Student: Here are the two sequences we start from.
Target, HK97 gp10 family phage protein from Neisseria: MTTVKIEGADKLLKLLQELPKELTQNKRGGVAAKSLRKGANVILKEERRTLARAIQINGDDSTGLLLKNLKVRRKKYDGKGEHMTIGVGNKRYPDTPGRKDRTTRLNGQRLEYGTSQQKATPWVRPAFEAKAEEAIQTTVQSLSNDLDHLARKHLK
Starting binder, a 92-residue minibinder: MKIDDPRFFGLFDDANDFARDLIELVFDPDADPEEYTKRFAENVEELREAIKKLSEEELQEFLRMFKKSIQENLKMGLELPARRFRRRLDRR

Predicted complex (target, then binder):
């Protein structure tokens, strides 16, 4: 006579014991980081669209560096917590010697908030407002799918 | 499954506690991952005998509730940073 309790319980216990490692593996951050990146990419895709529009209206990105440096980046707080940022890297535009204010990050900020001489053309806010809920649901669904995969692996 | 069984009722709370602890491990920059992993392993060990007594139906319900709690805690953990970011955007 085979009891389902013996077989299932040991596997559930093994799944629970393995979850912290599976979620936060040192390299690439594991299942949690994978899921967060999928959610962040939803916002990134929309930010690329709104940024391109802002550049067309009001920006100076003749080199293409602003859009090229808009990326999802993983940040890890000295081994604590998973964190994804979506933003423009801080690259200096070519042929601007001595111009510390000619960077992609400052250009993106000027487009978003404007200056005394430049009307704002927001690109982060409308992308975030349009896609934040979808990004959260994508992250939740991705993690749920990976947990189902891990459960099948340990529960047969 | 009997909803008023003290053992099963406690397992609902434990599934939610496990889910919360895992999500805090992911998001809390102040958490020590080694301490959280150790505490999580100790909590699992404390439940070993109770889990072994569960029927197959009860095991599946525990897993279902654990997954649902993970989803809910993850959603909450993502919504707070999103609200904070929106406030920063509104200042301009």
């Amino acid at each position: 006579m085979t009891t389902v309790k013996i077989e299932g319980a040991d596997k559930l216990l093994k799944l629970l014991q393995e979850l912290p490692k599976e979620l936060t593996q040192n390299k690439r951050g594991g299942v949690a980081a994978k899921s967060l990146r999928k959610g962040a990419n939803v916002i990134l895709k929309e930010e690329r669209r709104t940024l391109a529009r802002a550049i067309q209206i009001n920006g100076d990105d003749s080199t293409g560096l602003l859009l090229k440096n808009l990326k999802v980046r993983r940040k890890k707080y000295d081994g604590k917590g998973e964190h994804m940022t979506i933003g423009v890297g801080n690259k200096r535009y070519p042929d601007t010697p001595g111009r510390k204010d000619r960077t992609t990050r400052l250009n993106g900020q000027r487009l978003e908030y404007g200056t005394s001489q430049q009307k704002a053309t927001p690109w982060v806010r409308p992308a975030f407002e349009a896609k934040a809920e979808e990004a959260i649901q994508t992250t939740v669904q991705s993690l749920s799918n990976d947990l189902d995969h891990l459960a099948r692996k340990h529960l047969k | 499954m009997k909803i008023d069984d003290p053992r099963f009722f406690g397992l609902f709370d434990d599934a939610n506690d496990f889910a919360r602890d895992l999500i805090e491990l992911v998001f809390d920059p102040d958490a020590d991952p080694e301490e959280y992993t150790k505490r999580f392993a100790e909590n699992v060990e404390e439940l070993r005998e109770a889990i072994k007594k569960l029927s197959e139906e009860e095991l599946q319900e525990f897993l279902r509730m654990f997954k649902k709690s993970i989803q809910e805690n993850l959603k909450m953990g993502l919504e707070l940073p999103a609200r904070r970011f929106r406030r920063r955007l509104d200042r301009r």
Where does the binder sit?

Tutor: Its three helices lie against the target's helices, with greasy side chains facing target residues such as L13, L16, P20, L36 and L143. The binder's C-terminal tail runs past the target strand H83–V88 and towards Y113, V124 and F128. Charged target residues, among them E133 and D148, sit around those greasy patches. All structures and binding outcomes here are computed by a model, not measured in a lab. Each variant is compared with the baseline, the best design so far, and replaces it only if it is predicted to be better.

Student: Take helix 1 first. What do L22F and I23T do together?

Tutor: The pair brings a predicted loss, so the baseline stays. In the baseline, L22 packs against the target's L19, P20 and L23, while I23 only grazes L143. In the variant, neither new side chain is placed with confidence. Phenylalanine is bulkier than leucine and may fit this spot poorly, but the two changes can't be separated.

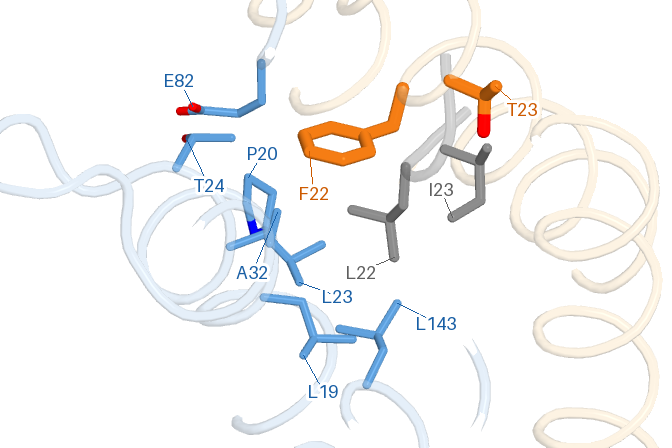
Close-up of L22F and I23T, laid onto the earlier design's pose, near target residues L19, P20, L23 and L143; old side chains are gray, new ones orange and the target's residues blue. Here and below, any dashes link polar atoms that lie close in one sampled model; the text counts only contacts that most of the models share.

Student: And E79R, near the end of helix 3?

Tutor: Predicted affinity is higher, and R79 joins the baseline. E79 only brushes the target's I136, with the acidic E133 close by. R79 forms a salt bridge with E133, so the likely reason is opposite charges meeting where like charges had been. The tail shifts too: F85 leaves the target's V124 and F128 for L36 and G39.

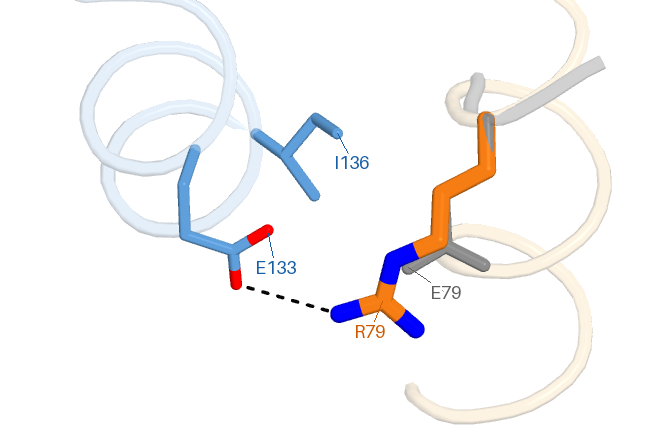
Close-up of E79R with target residues E133 and I136.

Student: What about R84E with R86P, both in the tail?

Tutor: This variant underperforms badly in silico and is dropped. R84 and R86 both pair backbone to backbone with the target strand, R84 at M84 and R86 at M84 and I86. Afterwards E84 has only a slight contact with M84, and P86 has no lasting one. Proline has less backbone hydrogen-bonding capacity, which may contribute, though R84E could matter as well.

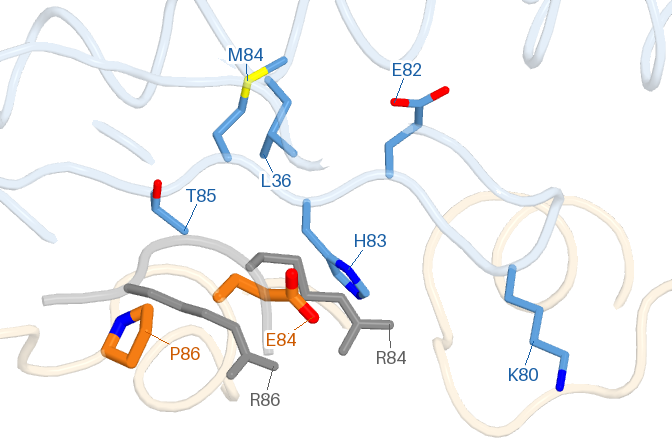
Close-up of R84E and R86P with target residues L36, K80, H83, M84 and T85.

Student: Does I70W, in the middle of helix 3, fill more space?

Tutor: It brings a large predicted loss. I70 packs against the target's L143 and L147, whereas the model can't settle on a position for W70. Tryptophan is far larger than isoleucine, so it is probably too big for this spot.

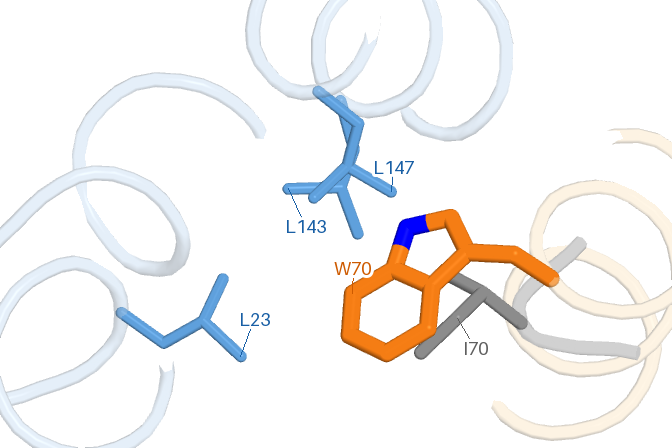
Close-up of I70W, laid onto the earlier design's pose, with target residues L23, L143 and L147.

Student: Now R48H in helix 2 together with L59P in helix 3?

Tutor: Predicted affinity is much lower. R48 lies against the target's L13, and L59 covers G8, A9 and L12; neither replacement has a reliable position. Proline is smaller than leucine and restricts the backbone, which could hurt, but this variant alone can't say which change is to blame.

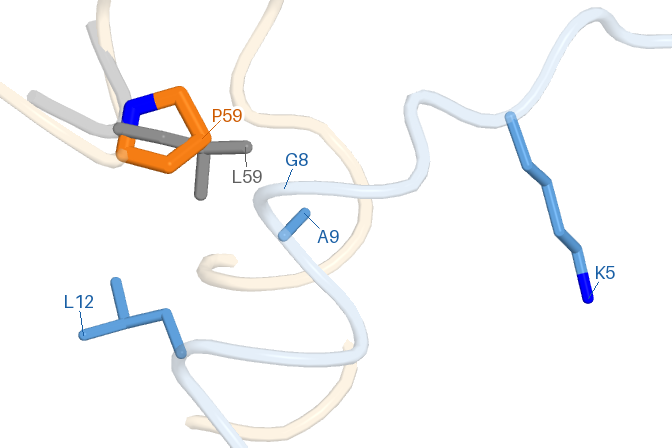
Close-up of L59P with target residues G8, A9 and L12.

Student: How does V26N in helix 1 fare?

Tutor: Far worse than the baseline, by prediction. V26 packs on the target's A32 and E82 and also pairs with E82 backbone to backbone. N26 has no dependable placement. A polar side chain probably suits the greasy contact with A32 less well.

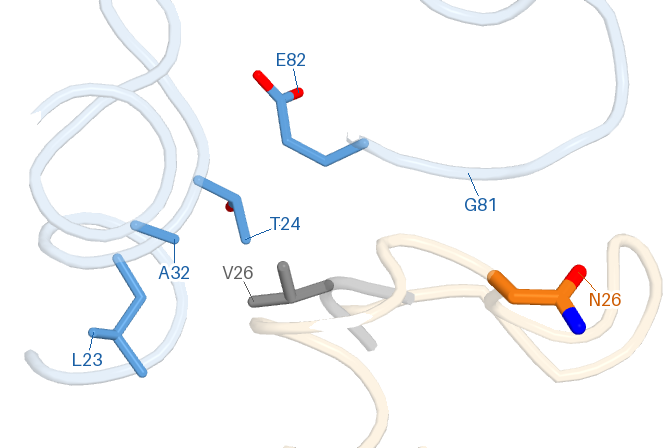
Close-up of V26N, laid onto the earlier design's pose, with target residues L23, A32 and E82.

Student: And L63V in helix 3 with R88P in the tail?

Tutor: A predicted loss, though not among the largest. L63 touches the target's A151 and L155; the smaller V63 keeps only L155. P88 gains contacts with T85 and I86 beside G87, but neighbouring L89 loses its backbone hydrogen bond to Q109. Either change could be responsible.

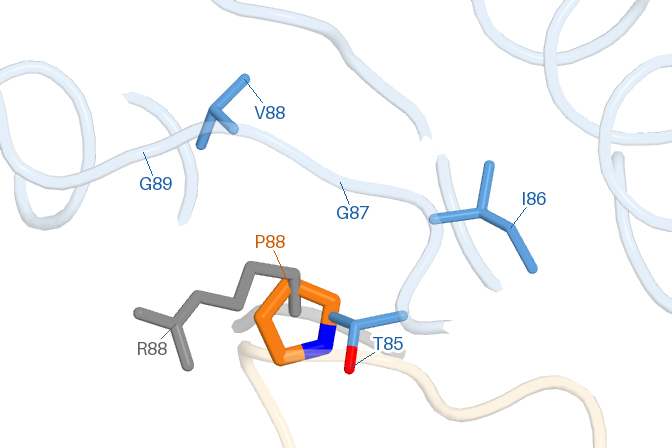
Close-up of R88P with target residues T85, I86 and G87.

Student: R79 is in the baseline now. Would R79K do the same job?

Tutor: Not according to the model: R79K underperforms in silico. The positive charge remains, yet the salt bridge to the target's E133 gives way to a light touch on E133 and I136. Arginine's larger charged group probably holds on to E133 better than lysine's.

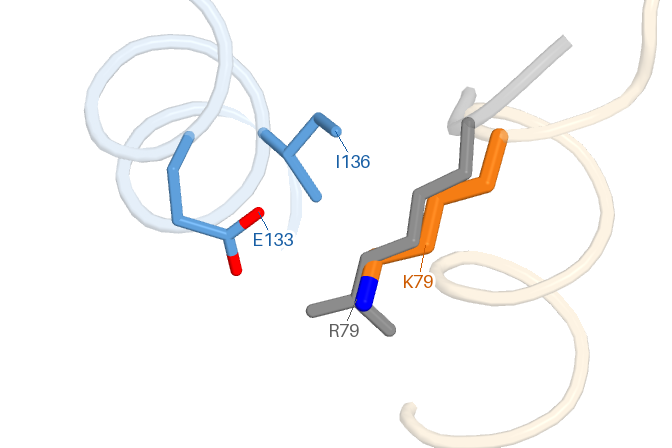
Close-up of R79K with target residues E133 and I136.

Student: What happens with P29L, in the loop after helix 1, plus L63H?

Tutor: Predicted binding drops sharply. P29 rests on the target's K80, and L63 on A151 and L155; both new side chains are left without a trustworthy position. Histidine is more polar than leucine, a plausible handicap beside A151 and L155, but P29L may share the blame.

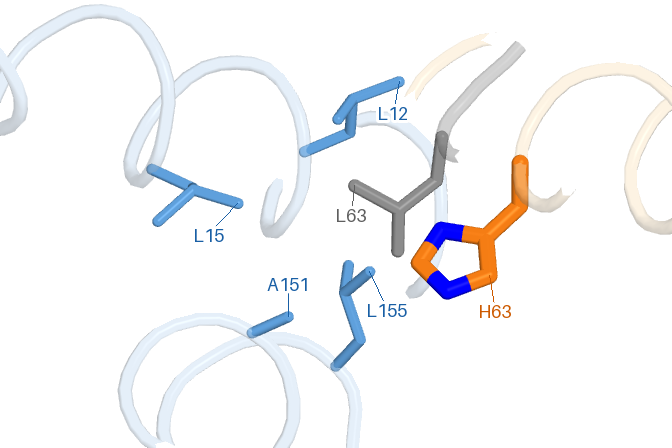
Close-up of L63H, laid onto the earlier design's pose, with target residues L12, L15, A151 and L155.

Student: Try R86F on its own. R86 sits near K80, so is losing that charge useful?

Tutor: The result is a predicted loss. F86 does reach a greasy pocket formed by the target's L36, A40, I43 and I86, among others. It gives up R86's packing on K80, H83 and T85 and its backbone pairing with M84 and I86. The new greasy contacts apparently don't make up for that.

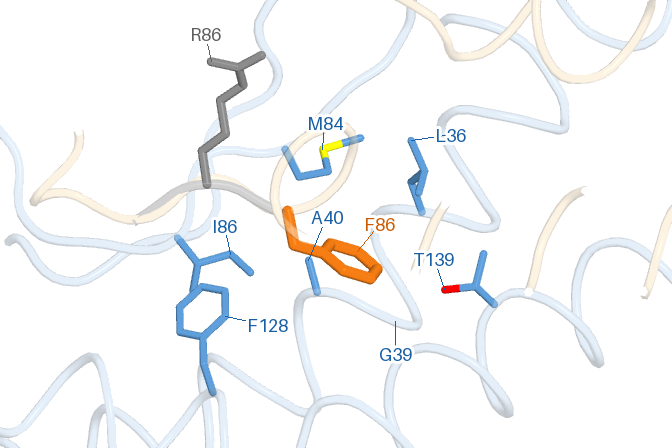
Close-up of R86F with target residues L36, G39, A40, M84 and I86.

Student: Back to R48H, this time alone?

Tutor: It is still far worse by prediction, so R48H is damaging without L59P, whose own effect remains unknown. The contact of R48 with the target's L13 is again replaced by an uncertain placement. Histidine is shorter than arginine and may cover L13 less well.

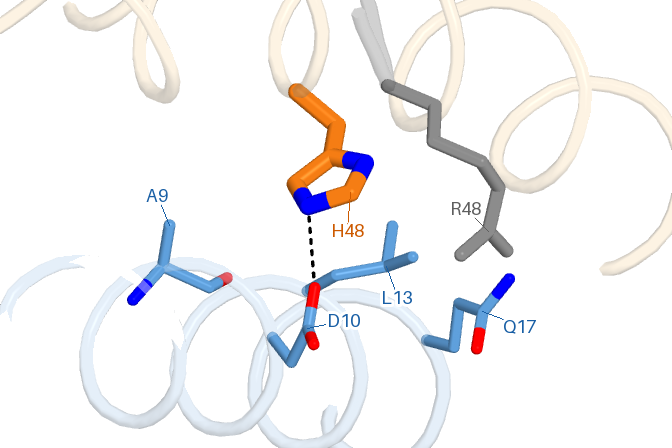
Close-up of R48H with target residues A9, D10, L13 and Q17.

Student: And R91S, almost at the end of the tail?

Tutor: Predicted affinity hardly moves, so R91 stays. R91 has no steady contact with the target here. S91 gains a hydrogen bond from its backbone to R105, and neighbouring D90 gains one to Y113. The contacts don't explain why these additions bring no benefit.

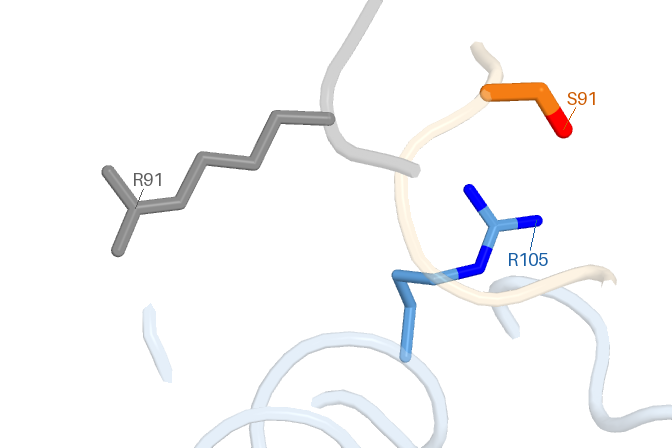
Close-up of R91S, the old binder laid onto the new pose, with target residue R105.

Student: What about F66N in helix 3 with R87K in the tail?

Tutor: Another large predicted loss. F66 packs on the target's L16 and L19, and R87 on V124 and F128, close to the like-charged R125. Neither replacement is modelled with confidence. Polar asparagine is a poor match for two leucines, which may explain part of it; the share due to R87K is unclear.

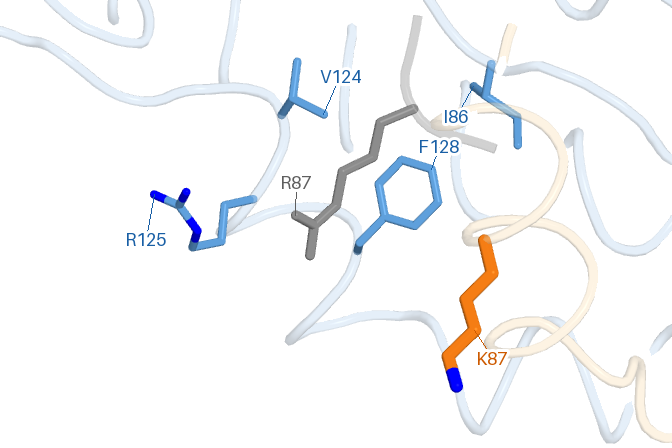
Close-up of R87K, laid onto the earlier design's pose, with target residues V124, R125 and F128.

Student: F27N in helix 1 with K52R in helix 2?

Tutor: Much weaker binding is predicted. F27 packs on the target's L36, while K52 only skims A9 and D10, and both new side chains lack a confident position. Swapping a large aromatic for a polar side chain beside L36 is a likely problem, but K52R isn't tested separately.

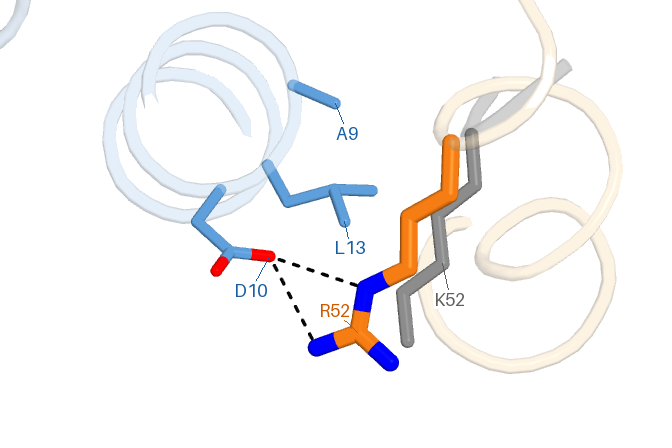
Close-up of K52R with target residues A9, D10 and L13.

Student: Next, F18Y in helix 1 plus Q71L in helix 3?

Tutor: The pair outperforms the baseline in silico, and both changes are carried forward. F18's slight contact with the target's L16 disappears. Q71 packs on V140 and hydrogen-bonds to S144; L71 loses that bond but packs on V140, L143 and S144. Leucine's greasier side chain probably suits V140 and L143, though the gain belongs to the pair.

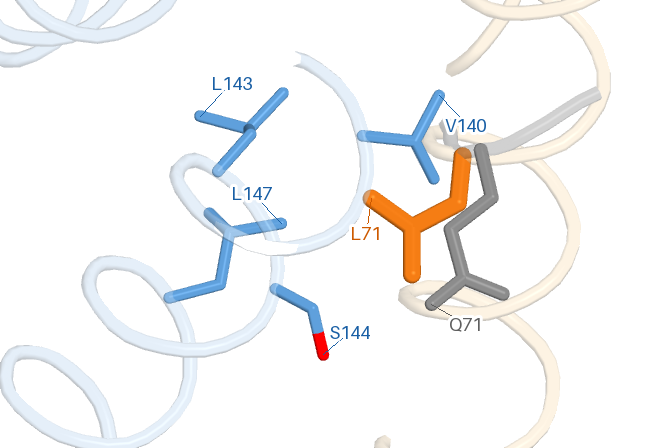
Close-up of Q71L with target residues V140, L143, S144 and L147.

Student: And K52D with K67S?

Tutor: A steep predicted loss. K67, in helix 3, forms a salt bridge with the target's D148 and a hydrogen bond to S144; K52 barely meets K5 and A9. Neither new side chain is confidently placed. Serine has no charge to offer D148, a probable cost, but K52D may add its own.

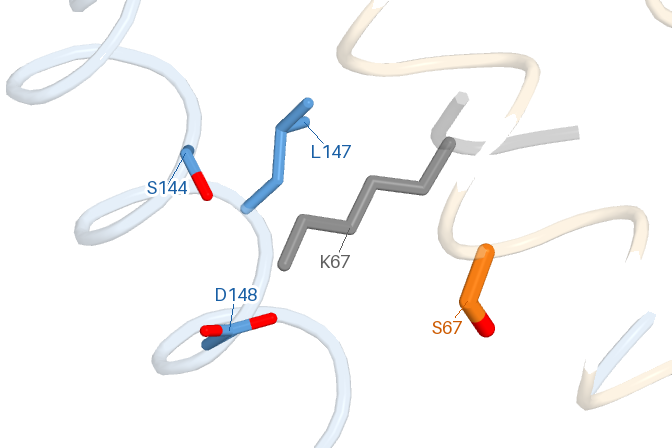
Close-up of K67S, laid onto the earlier design's pose, with target residues S144, L147 and D148.

Student: In the tail again, R87G with R91D?

Tutor: The model sees practically no difference, so both arginines stay. R87's packing on the target's V124 and F128 shrinks to faint contact, and R91's packing on Y113 vanishes. Those contacts may contribute little, although two opposing effects could also cancel.

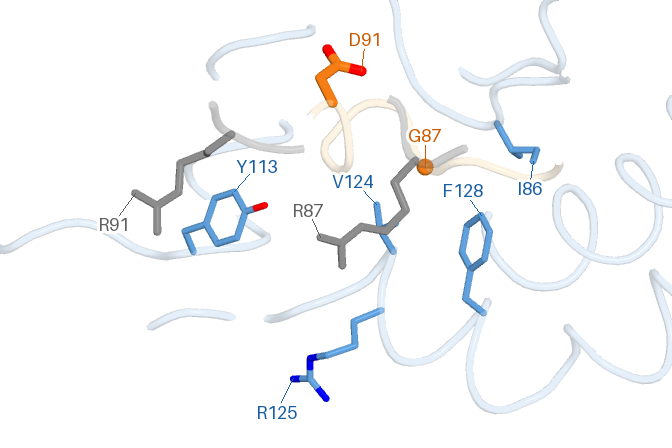
Close-up of R87G and R91D with target residues I86, Y113, V124 and F128.

Student: And F66L in helix 3 with L89F in the tail?

Tutor: Here there is a predicted gain, and both changes enter the baseline. L66 keeps only a light touch on the target's L16. F89 retains L89's contacts with G108, Q109, E112, W123 and V124 and adds packing on V88 and Y113, while the backbone hydrogen bond to Y113 is lost. The larger aromatic surface may account for the gain, but the changes aren't separated.

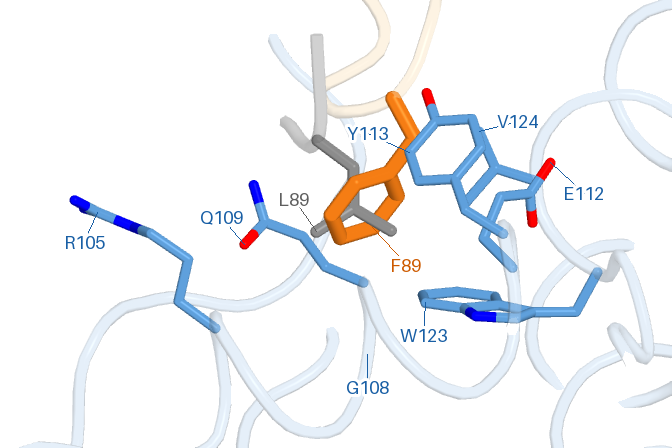
Close-up of L89F with target residues G108, Q109, E112, Y113, W123 and V124.

Student: So which design is best overall?

Tutor: That last one, carrying F18Y, F66L, Q71L, E79R and L89F. Its predicted affinity is far higher than the starting design's, and its interface is modelled with confidence. Whether it really binds is unknown.
Final design: MKIDDPRFFGLFDDANDYARDLIELVFDPDADPEEYTKRFAENVEELREAIKKLSEEELQEFLRMLKKSILENLKMGLRLPARRFRRRFDRR

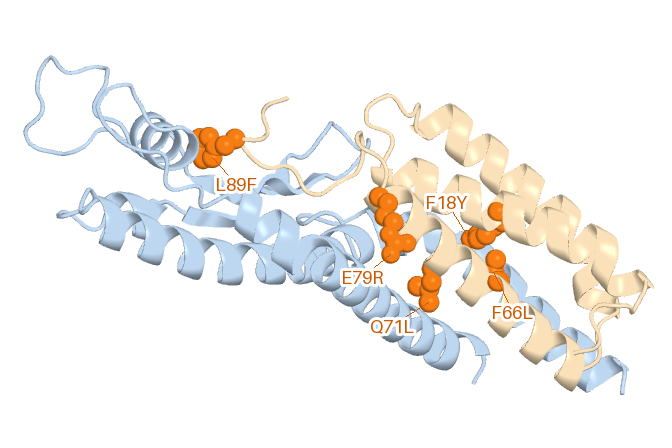
The whole final complex, target pale blue and binder pale orange, with the side chains that differ from the start shown as orange spheres.

Student: What does this target want from a binder, then?

Tutor: The predictions favor greasy side chains along the helices. V26 is the clearest case, since V26N fails alone; L22, F27 and L63 look similar, but their changes were always paired with others. Position 70 favors isoleucine over bulky tryptophan. Position 71 seems to suit leucine, and 66 appears to accept leucine but not asparagine, again from paired changes.

Charge matters at particular points. Position 79 favors arginine facing the target's E133, with lysine falling short. K67 facing D148 looks worth keeping, though K67S was only tried with K52D. R48 should stay, at least in preference to histidine.

In the tail, R86 is favored over phenylalanine, and its backbone pairing with M84 and I86 looks worth protecting. A broad aromatic at 89 seems to suit the surface around Y113 and W123, with the doubt that F66L came along. Position 91 looks tolerant, and 87 may be. Above all, avoid polar side chains against greasy patches, excess bulk at 70, and giving up well-placed charges or backbone pairing for extra greasy contact.